# Editing a minibinder against an anti-sigma factor

The target is an anti-sigma factor from Actinomycetes, or possibly one domain of it: MVMGGVMHIDEAAEAPVNIRVPADKSQVAMIRAIAETLAVLADFSLDEVADIKLAVDEAAMTIIAGASPDAELKVALTAADQKFHAIIQSWFPVDNTLVQQGFGWHVLQTLTSLVAVHEGETRRNGRLVAIELSK

The starting binder is a helical protein of 77 residues: MREEIIELMEEVEELIKEVRDKAGDDPEVLFELEKFETYAERLFEKFFSAEDEEKKEQVLEIMKLALKQFKEFAESN

Folding the sequences together gives this model.
Amino acid sequence: MVMGGVMHIDEAAEAPVNIRVPADKSQVAMIRAIAETLAVLADFSLDEVADIKLAVDEAAMTIIAGASPDAELKVALTAADQKFHAIIQSWFPVDNTLVQQGFGWHVLQTLTSLVAVHEGETRRNGRLVAIELSK
Amino acid sequence: MREEIIELMEEVEELIKEVRDKAGDDPEVLFELEKFETYAERLFEKFFSAEDEEKKEQVLEIMKLALKQFKEFAESN
Repeated sequence: MVMGGVMHIDEAAEAPVNIRVPADKSQVAMIRAIAETLAVLADFSLDEVADIKLAVDEAAMTIIAGASPDAELKVALTAADQKFHAIIQSWFPVDNTLVQQGFGWHVLQTLTSLVAVHEGETRRNGRLVAIELSK
Repeated sequence: MREEIIELMEEVEELIKEVRDKAGDDPEVLFELEKFETYAERLFEKFFSAEDEEKKEQVLEIMKLALKQFKEFAESN
């Protein structure tokens, strides 16, 4: 199955907390709150929690901006062993690209130790696009 | 580096004021402006709290890149 060929994204989504919601800006506040809660429970410092919140917020907004209007936003969050990890993905139409040039993108790179973009196999209607980050 | 960060903070503040005055009620510009304000504040906090000069330089360079990108956004709108 060609859609299922993006296994590297699915493997990272085995994180303890998985979220599936419409790819809409209104959902970002909830995702941010969950990431904050996970980071606090994992004993990250206040500084680190602030960075995690902004990083997840920016990554989610970036994915949503390129996603199809009807797409689902899939978020996988892990906070354990002094590591925070997130994969945020959605379905992008053929003509949309992930913006990696805005000021938010540069800031995201400062707030995290890893930022990576993953794209699935391109199909007639588009492809999956994911941002992976860790702190 | 101390005078450079102060000059950068002044430049960021001036740009924020200019863009806010120009934006009126444009929701896309206001949204991006508020993002930039939030990110700039966090970057300055990281600059002043960083314990070594290498980290301070990294944050300073990222702030410069972010400022450049926001200027380009502002000139397009």

The target site has an acidic stretch, with Asp47, Asp51 and Glu58 around hydrophobic Leu54, and a neighboring helix that displays Phe103, His106, Val107 and Thr110. The binder's helix 2 spans both regions, while its helix 3 lies against target Phe103 and His106. Every structure here is computed, and each verdict on a mutant rests on a predicted interface rather than a measured affinity.

## Helix 3 beside target His106

The predicted affinity conferred by changing isoleucine 62 to valine exceeds that of the starting design. Binder Ile62 rests against target His106, and valine reaches target Val107 as well, although binder Phe70 loses touch with target Phe103. A branched side chain one carbon smaller may let the helices settle together more comfortably. This mutant becomes the current lead.

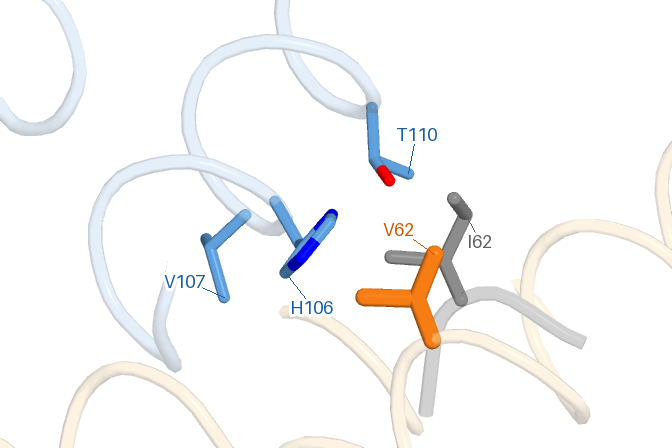
Isoleucine 62 to valine near target His106, Val107 and Thr110, with the old side chain gray, the new one orange and target residues blue. Only one of the repeated predictions is pictured each time, with dashes for its possible hydrogen bonds; the discussion ignores those that don't recur across predictions.

If leucine 65 is changed to phenylalanine, the binder is predicted to bind about equally well. The ring meets target His106 as leucine does, but other contacts slip, including that of binder Val62 with the same histidine. The extra bulk brings no evident gain, so Leu65 stays.

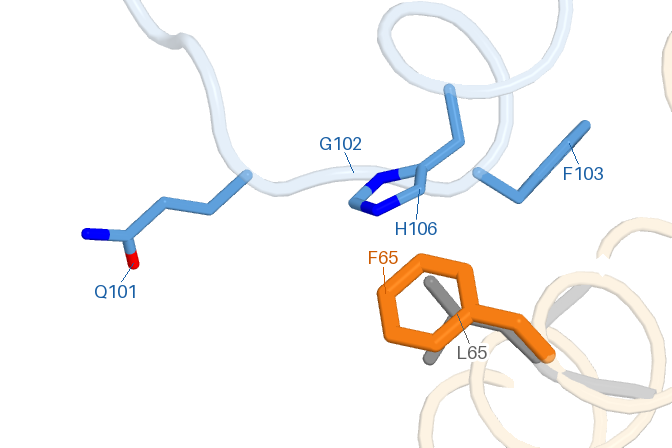
Leucine 65 to phenylalanine beside target Gly102, Phe103 and His106.

For the leucine 65 to threonine mutant, the modelled interaction is essentially unaffected. Threonine also touches target His106, while binder Val62 trades target Val107 for Thr110 and binder Phe70 regains target Phe103. Position 65 seems to accept both aromatic and small polar side chains. The current lead is unchanged.

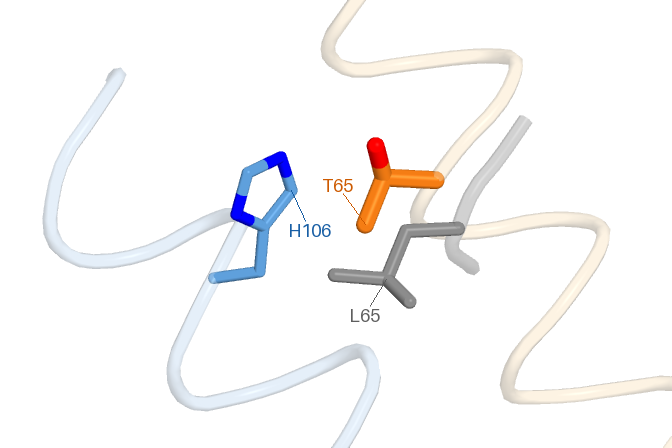
Leucine 65 to threonine beside target His106.

## Helix 2 and the near end of helix 3

The thing to know about arginine 42 to histidine is that it leaves predicted binding about where it is. Binder Arg42 forms salt bridges with target Asp47 and Asp51, hydrogen bonds to the Asp47 backbone, and lies along target Ala50 and Leu54. Histidine gives up the salt bridges but hydrogen bonds to Asp51, keeps the nonpolar contacts and adds target Leu111, which may compensate. Arginine stays.

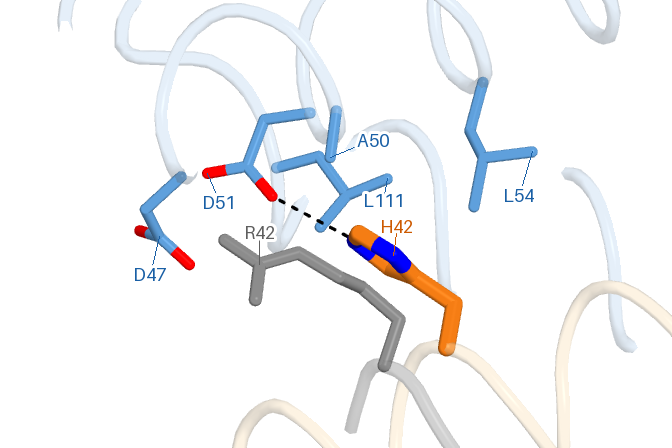
Arginine 42 to histidine among target Asp47, Ala50, Asp51, Leu54 and Leu111.

With phenylalanine 36 changed to leucine, predicted binding falls. Binder Phe36 lies against target Phe103, and the mutant cannot be placed reliably on the target. Leucine is still hydrophobic, so the broad aromatic face may be what matters, either for meeting Phe103 or for supporting the binder's own helices. The edit is dropped.

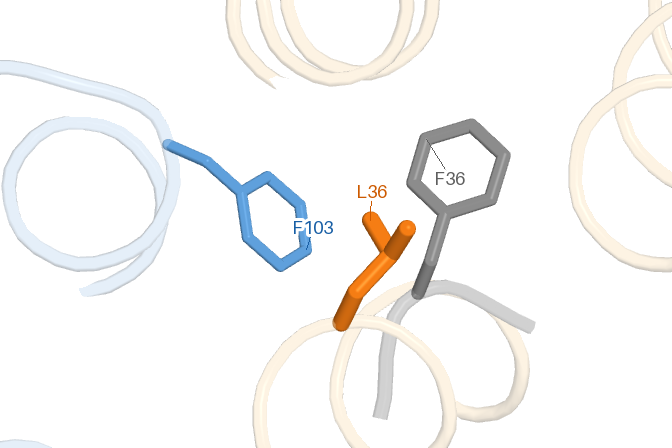
Phenylalanine 36 to leucine next to target Phe103.

Next comes arginine 42 to asparagine, whose predicted binding is far weaker than that of the current lead. No dependable arrangement of the complex emerges. Short, neutral asparagine probably offers neither arginine's reach to the target aspartates nor histidine's ring surface against the nearby leucines. It is discarded.

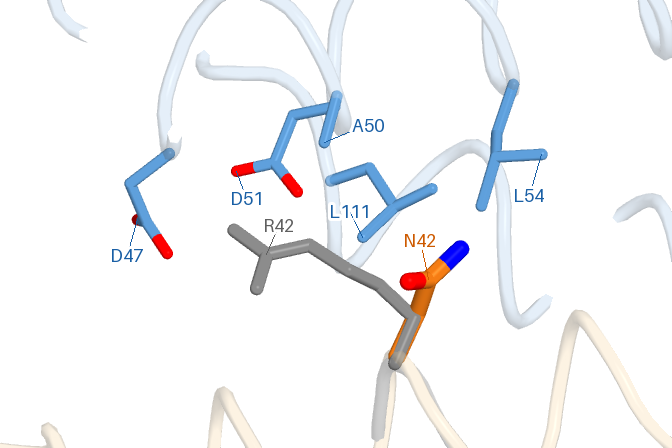
Arginine 42 to asparagine, with the mutant laid onto the earlier design's pose, near target Asp47, Asp51 and Leu54.

The computed affinity conferred by lysine 55 to leucine exceeds that of the current lead. Binder Lys55 only grazes target Thr110, and leucine makes no lasting contact with the target, so the contacts do not explain the gain. Leucine suits helices and might steady helix 3. The edit joins Val62 in the current lead.

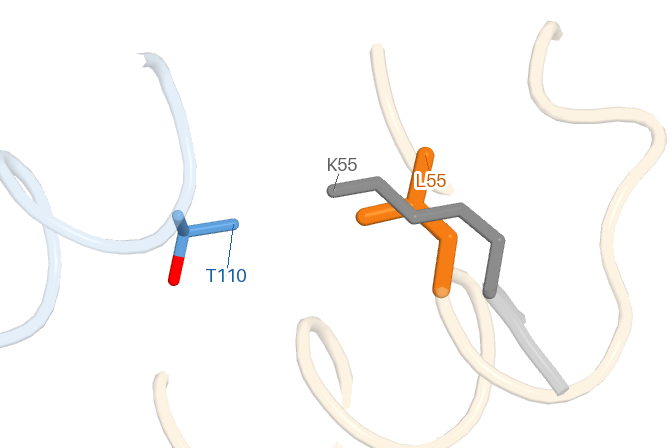
Lysine 55 to leucine near target Thr110.

If arginine 42 is changed to lysine, the binder is expected to bind far worse. In this lead, arginine engages target Asp47 and Asp51 and lies along Ala50, Leu54 and Leu111, whereas the mutant's placement is uncertain. Lysine keeps the charge but lacks the flat guanidinium group and its spread of hydrogen bond donors, which may matter in this version of the binder. Arg42 remains.

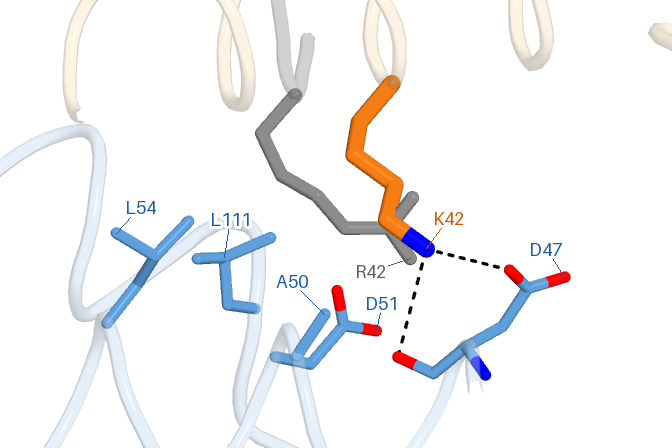
Arginine 42 to lysine among target Asp47, Asp51, Leu54 and Leu111.

The predicted interaction between the target and the glutamine 58 to serine mutant suffers. Binder Gln58 just brushes target Thr110, and serine has no consistent partner on the target. So faint a contact does not readily account for the decline, and the edit is set aside.

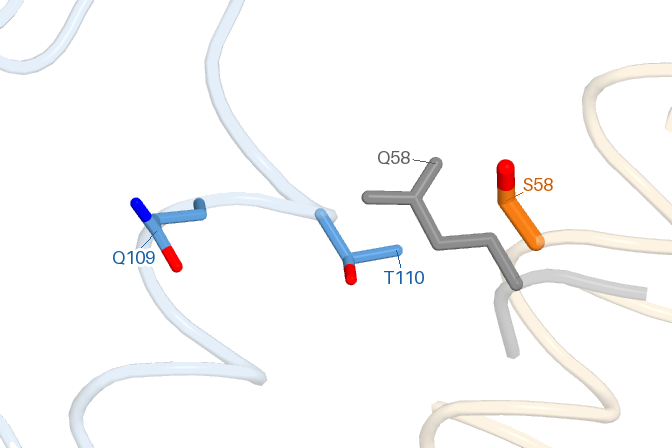
Glutamine 58 to serine near target Gln109 and Thr110.

## Around target Phe103 and the aspartates

Valine 62 to tryptophan greatly weakens the modelled interaction. Binder Val62 fits against target His106 and Val107, while the tryptophan mutant finds no trustworthy docking position. Since valine also outperforms isoleucine, the space here is probably too tight for an indole ring. Valine is retained.

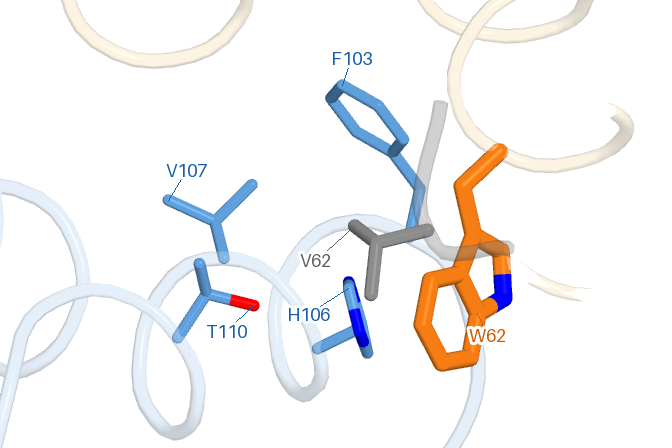
Valine 62 to tryptophan among target Phe103, His106, Val107 and Thr110.

With alanine 66 changed to tyrosine, predicted binding falls sharply. Binder Ala66 touches target Phe103 with just a methyl group, and with tyrosine the complex is no longer modelled convincingly. The added ring likely competes for the space that Phe103 occupies. The current lead stands.

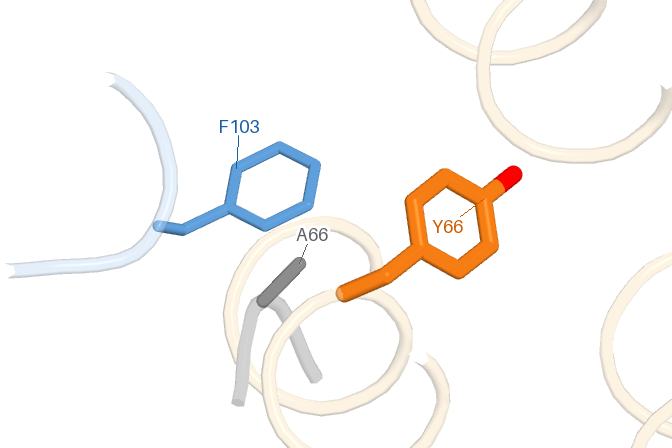
Alanine 66 to tyrosine facing target Phe103.

The arginine 42 to valine mutant is assessed next, and its computed binding is much weaker than the current lead's. Its position on the target is unresolved. Valine is short and cannot hydrogen bond through its side chain, so it presumably leaves target Asp47 and Asp51 without the partner that arginine provides. This edit is dropped.

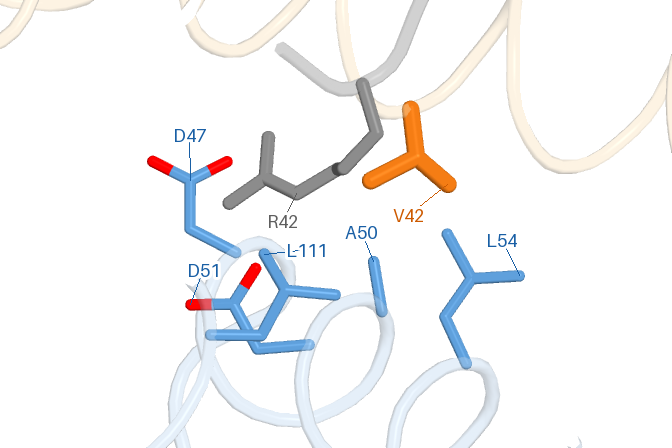
Arginine 42 to valine near target Asp47, Asp51 and Leu54.

The predicted affinity conferred by alanine 66 to glycine far exceeds that of the current lead. Glycine itself hardly meets target Phe103, but its neighbors gain. Binder Leu65 now reaches target Gly102 and Phe103, and binder Gln58 hydrogen bonds to target Thr110, although binder Gln69 loses target Gly102. Glycine usually costs helix stability, yet removing the methyl may make room for Phe103 and let helix 3 sit closer, which also fits the tyrosine result. The current lead now carries Leu55, Val62 and Gly66.

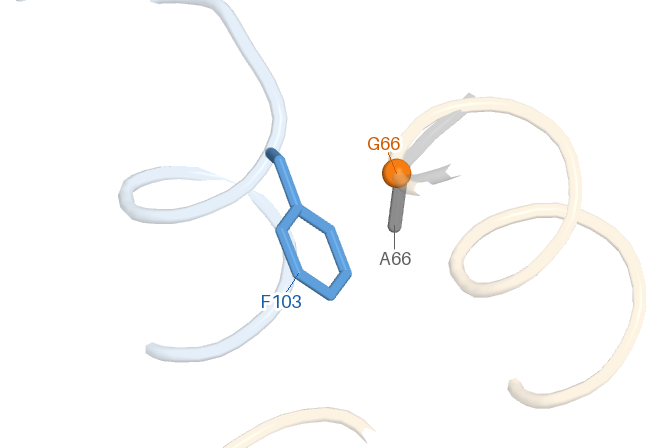
Alanine 66 to glycine facing target Phe103.

## The periphery and the face of helix 2

If isoleucine 6 is changed to lysine, the binder is predicted to bind about as well as before. This position is in helix 1, and neither side chain keeps up any contact with the target, which probably explains the indifference. Ile6 stays.

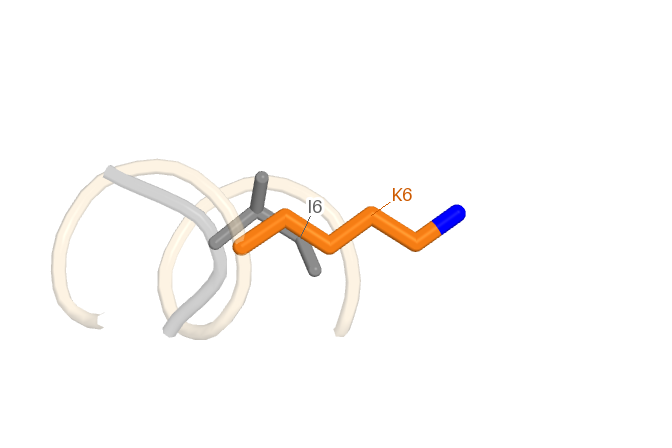
Isoleucine 6 to lysine, with no target residue close enough to be drawn.

For glutamine 58 to threonine, the computed interaction is largely unaffected. Binder Gln58 now rests on target Thr110 and hydrogen bonds to it, whereas threonine only skims it. That bond therefore seems dispensable. The contacts leave open why threonine is tolerated here when serine is not in an earlier lead. Glutamine is kept.

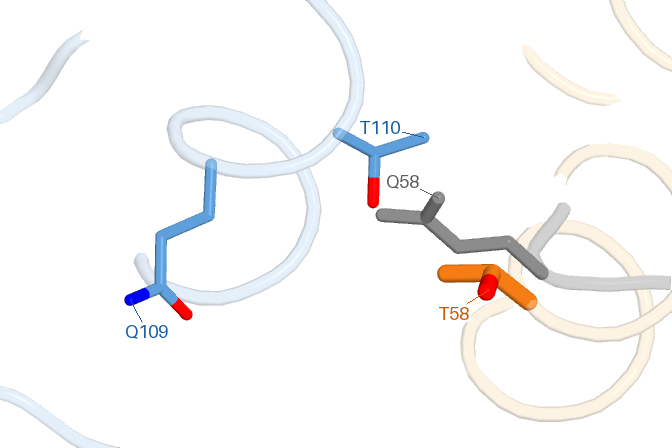
Glutamine 58 to threonine near target Gln109 and Thr110.

Arginine 42 to lysine, made this time in the lead containing Gly66, leaves predicted binding about the same. Lysine preserves the salt bridges to target Asp47 and Asp51 and the contacts with target Leu54 and Leu111. It gives up the backbone hydrogen bond and target Ala50, and binder Leu43 loses target Val107. Only Gly66 distinguishes this mutant from the earlier lysine mutant, so a better seated helix 3 may make position 42 more forgiving. Arg42 is retained.

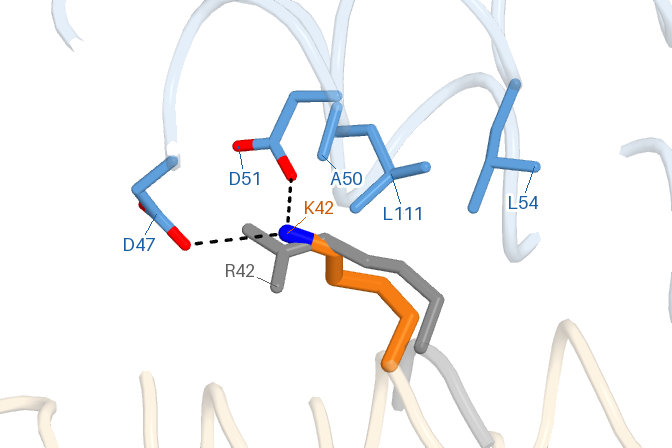
Arginine 42 to lysine in the Gly66 lead, among target Asp47, Asp51, Leu54 and Leu111.

With leucine 43 changed to glutamate, expected binding drops steeply. Binder Leu43 covers target Phe103 and Val107. Glutamate instead hydrogen bonds to target Thr110, and the binder shifts: its Tyr39 loses both target Leu54 and the hydrogen bond to target Glu58, and its Phe31 moves from target Met61 to Arg32, Leu54 and Asp57. A carboxylate is costly to bury on a hydrophobic patch, which likely drives the rearrangement. Leucine stays.

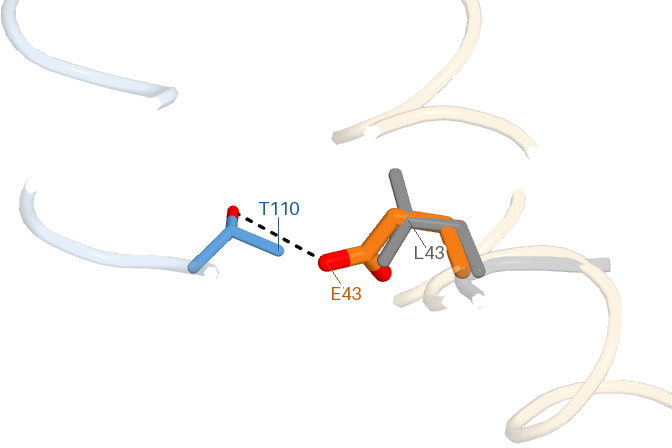
Leucine 43 to glutamate near target Thr110, with the old binder laid onto the new pose.

For the phenylalanine 31 to glycine mutant, predicted binding is on par with that of the current lead. Binder Phe31 leans on target Met61 at the rim of the site, and glycine makes no sustained contact. This outlying interaction apparently contributes little, and the current lead is unchanged.

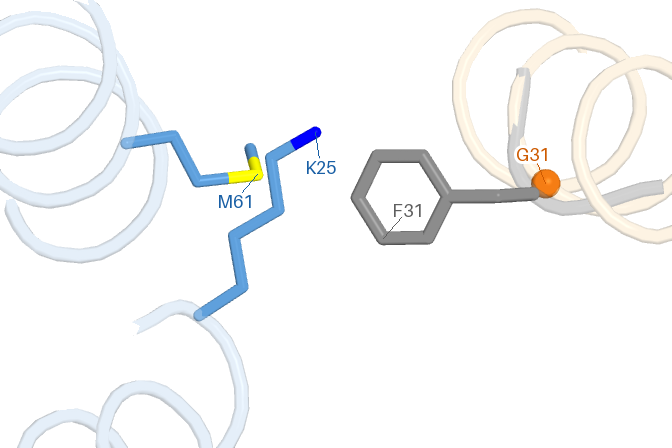
Phenylalanine 31 to glycine near target Lys25 and Met61.

## The assembled interface

The best design combines lysine 55 to leucine, isoleucine 62 to valine and alanine 66 to glycine. Its interface is modelled with confidence, and it is predicted to bind far better than the starting design.

Its sequence is: MREEIIELMEEVEELIKEVRDKAGDDPEVLFELEKFETYAERLFEKFFSAEDEELKEQVLEVMKLGLKQFKEFAESN

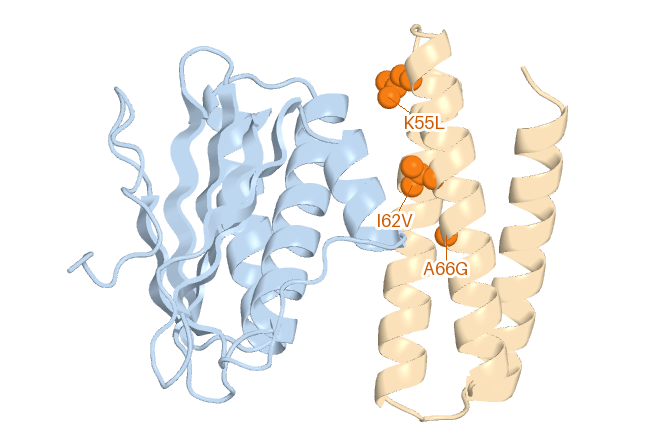
The whole final complex, with the target pale blue, the binder pale orange and the side chains that differ from the start as orange spheres.

## What this target wants

The predictions favor a close hydrophobic fit around target Phe103, His106 and Val107. Binder helix 2 supplies an aromatic ring at 36 and a nonpolar side chain at 43. Helix 3 does best with little bulk, using valine at 62 and glycine at 66. Large rings at 62 or 66, leucine at 36 and glutamate at 43 are the changes to avoid here.

At the acidic stretch, the predictions favor a residue at binder position 42 that can bond to target Asp51 while covering Leu54 and Leu111. Arginine is the most dependable choice. Histidine matches it in the one lead tested, lysine does so only alongside Gly66, and asparagine and valine fare badly. Binder Lys35 and Tyr39 engage target Glu58, and binder Lys46 pairs with the target aspartates, though no mutant tests these positions.

Toward the edges, the predictions prefer leucine to lysine at binder position 55 and disfavor serine at 58, for reasons the contacts do not reveal. Binder positions 6, 31 and 65 tolerate the edits tried and appear to offer the most freedom.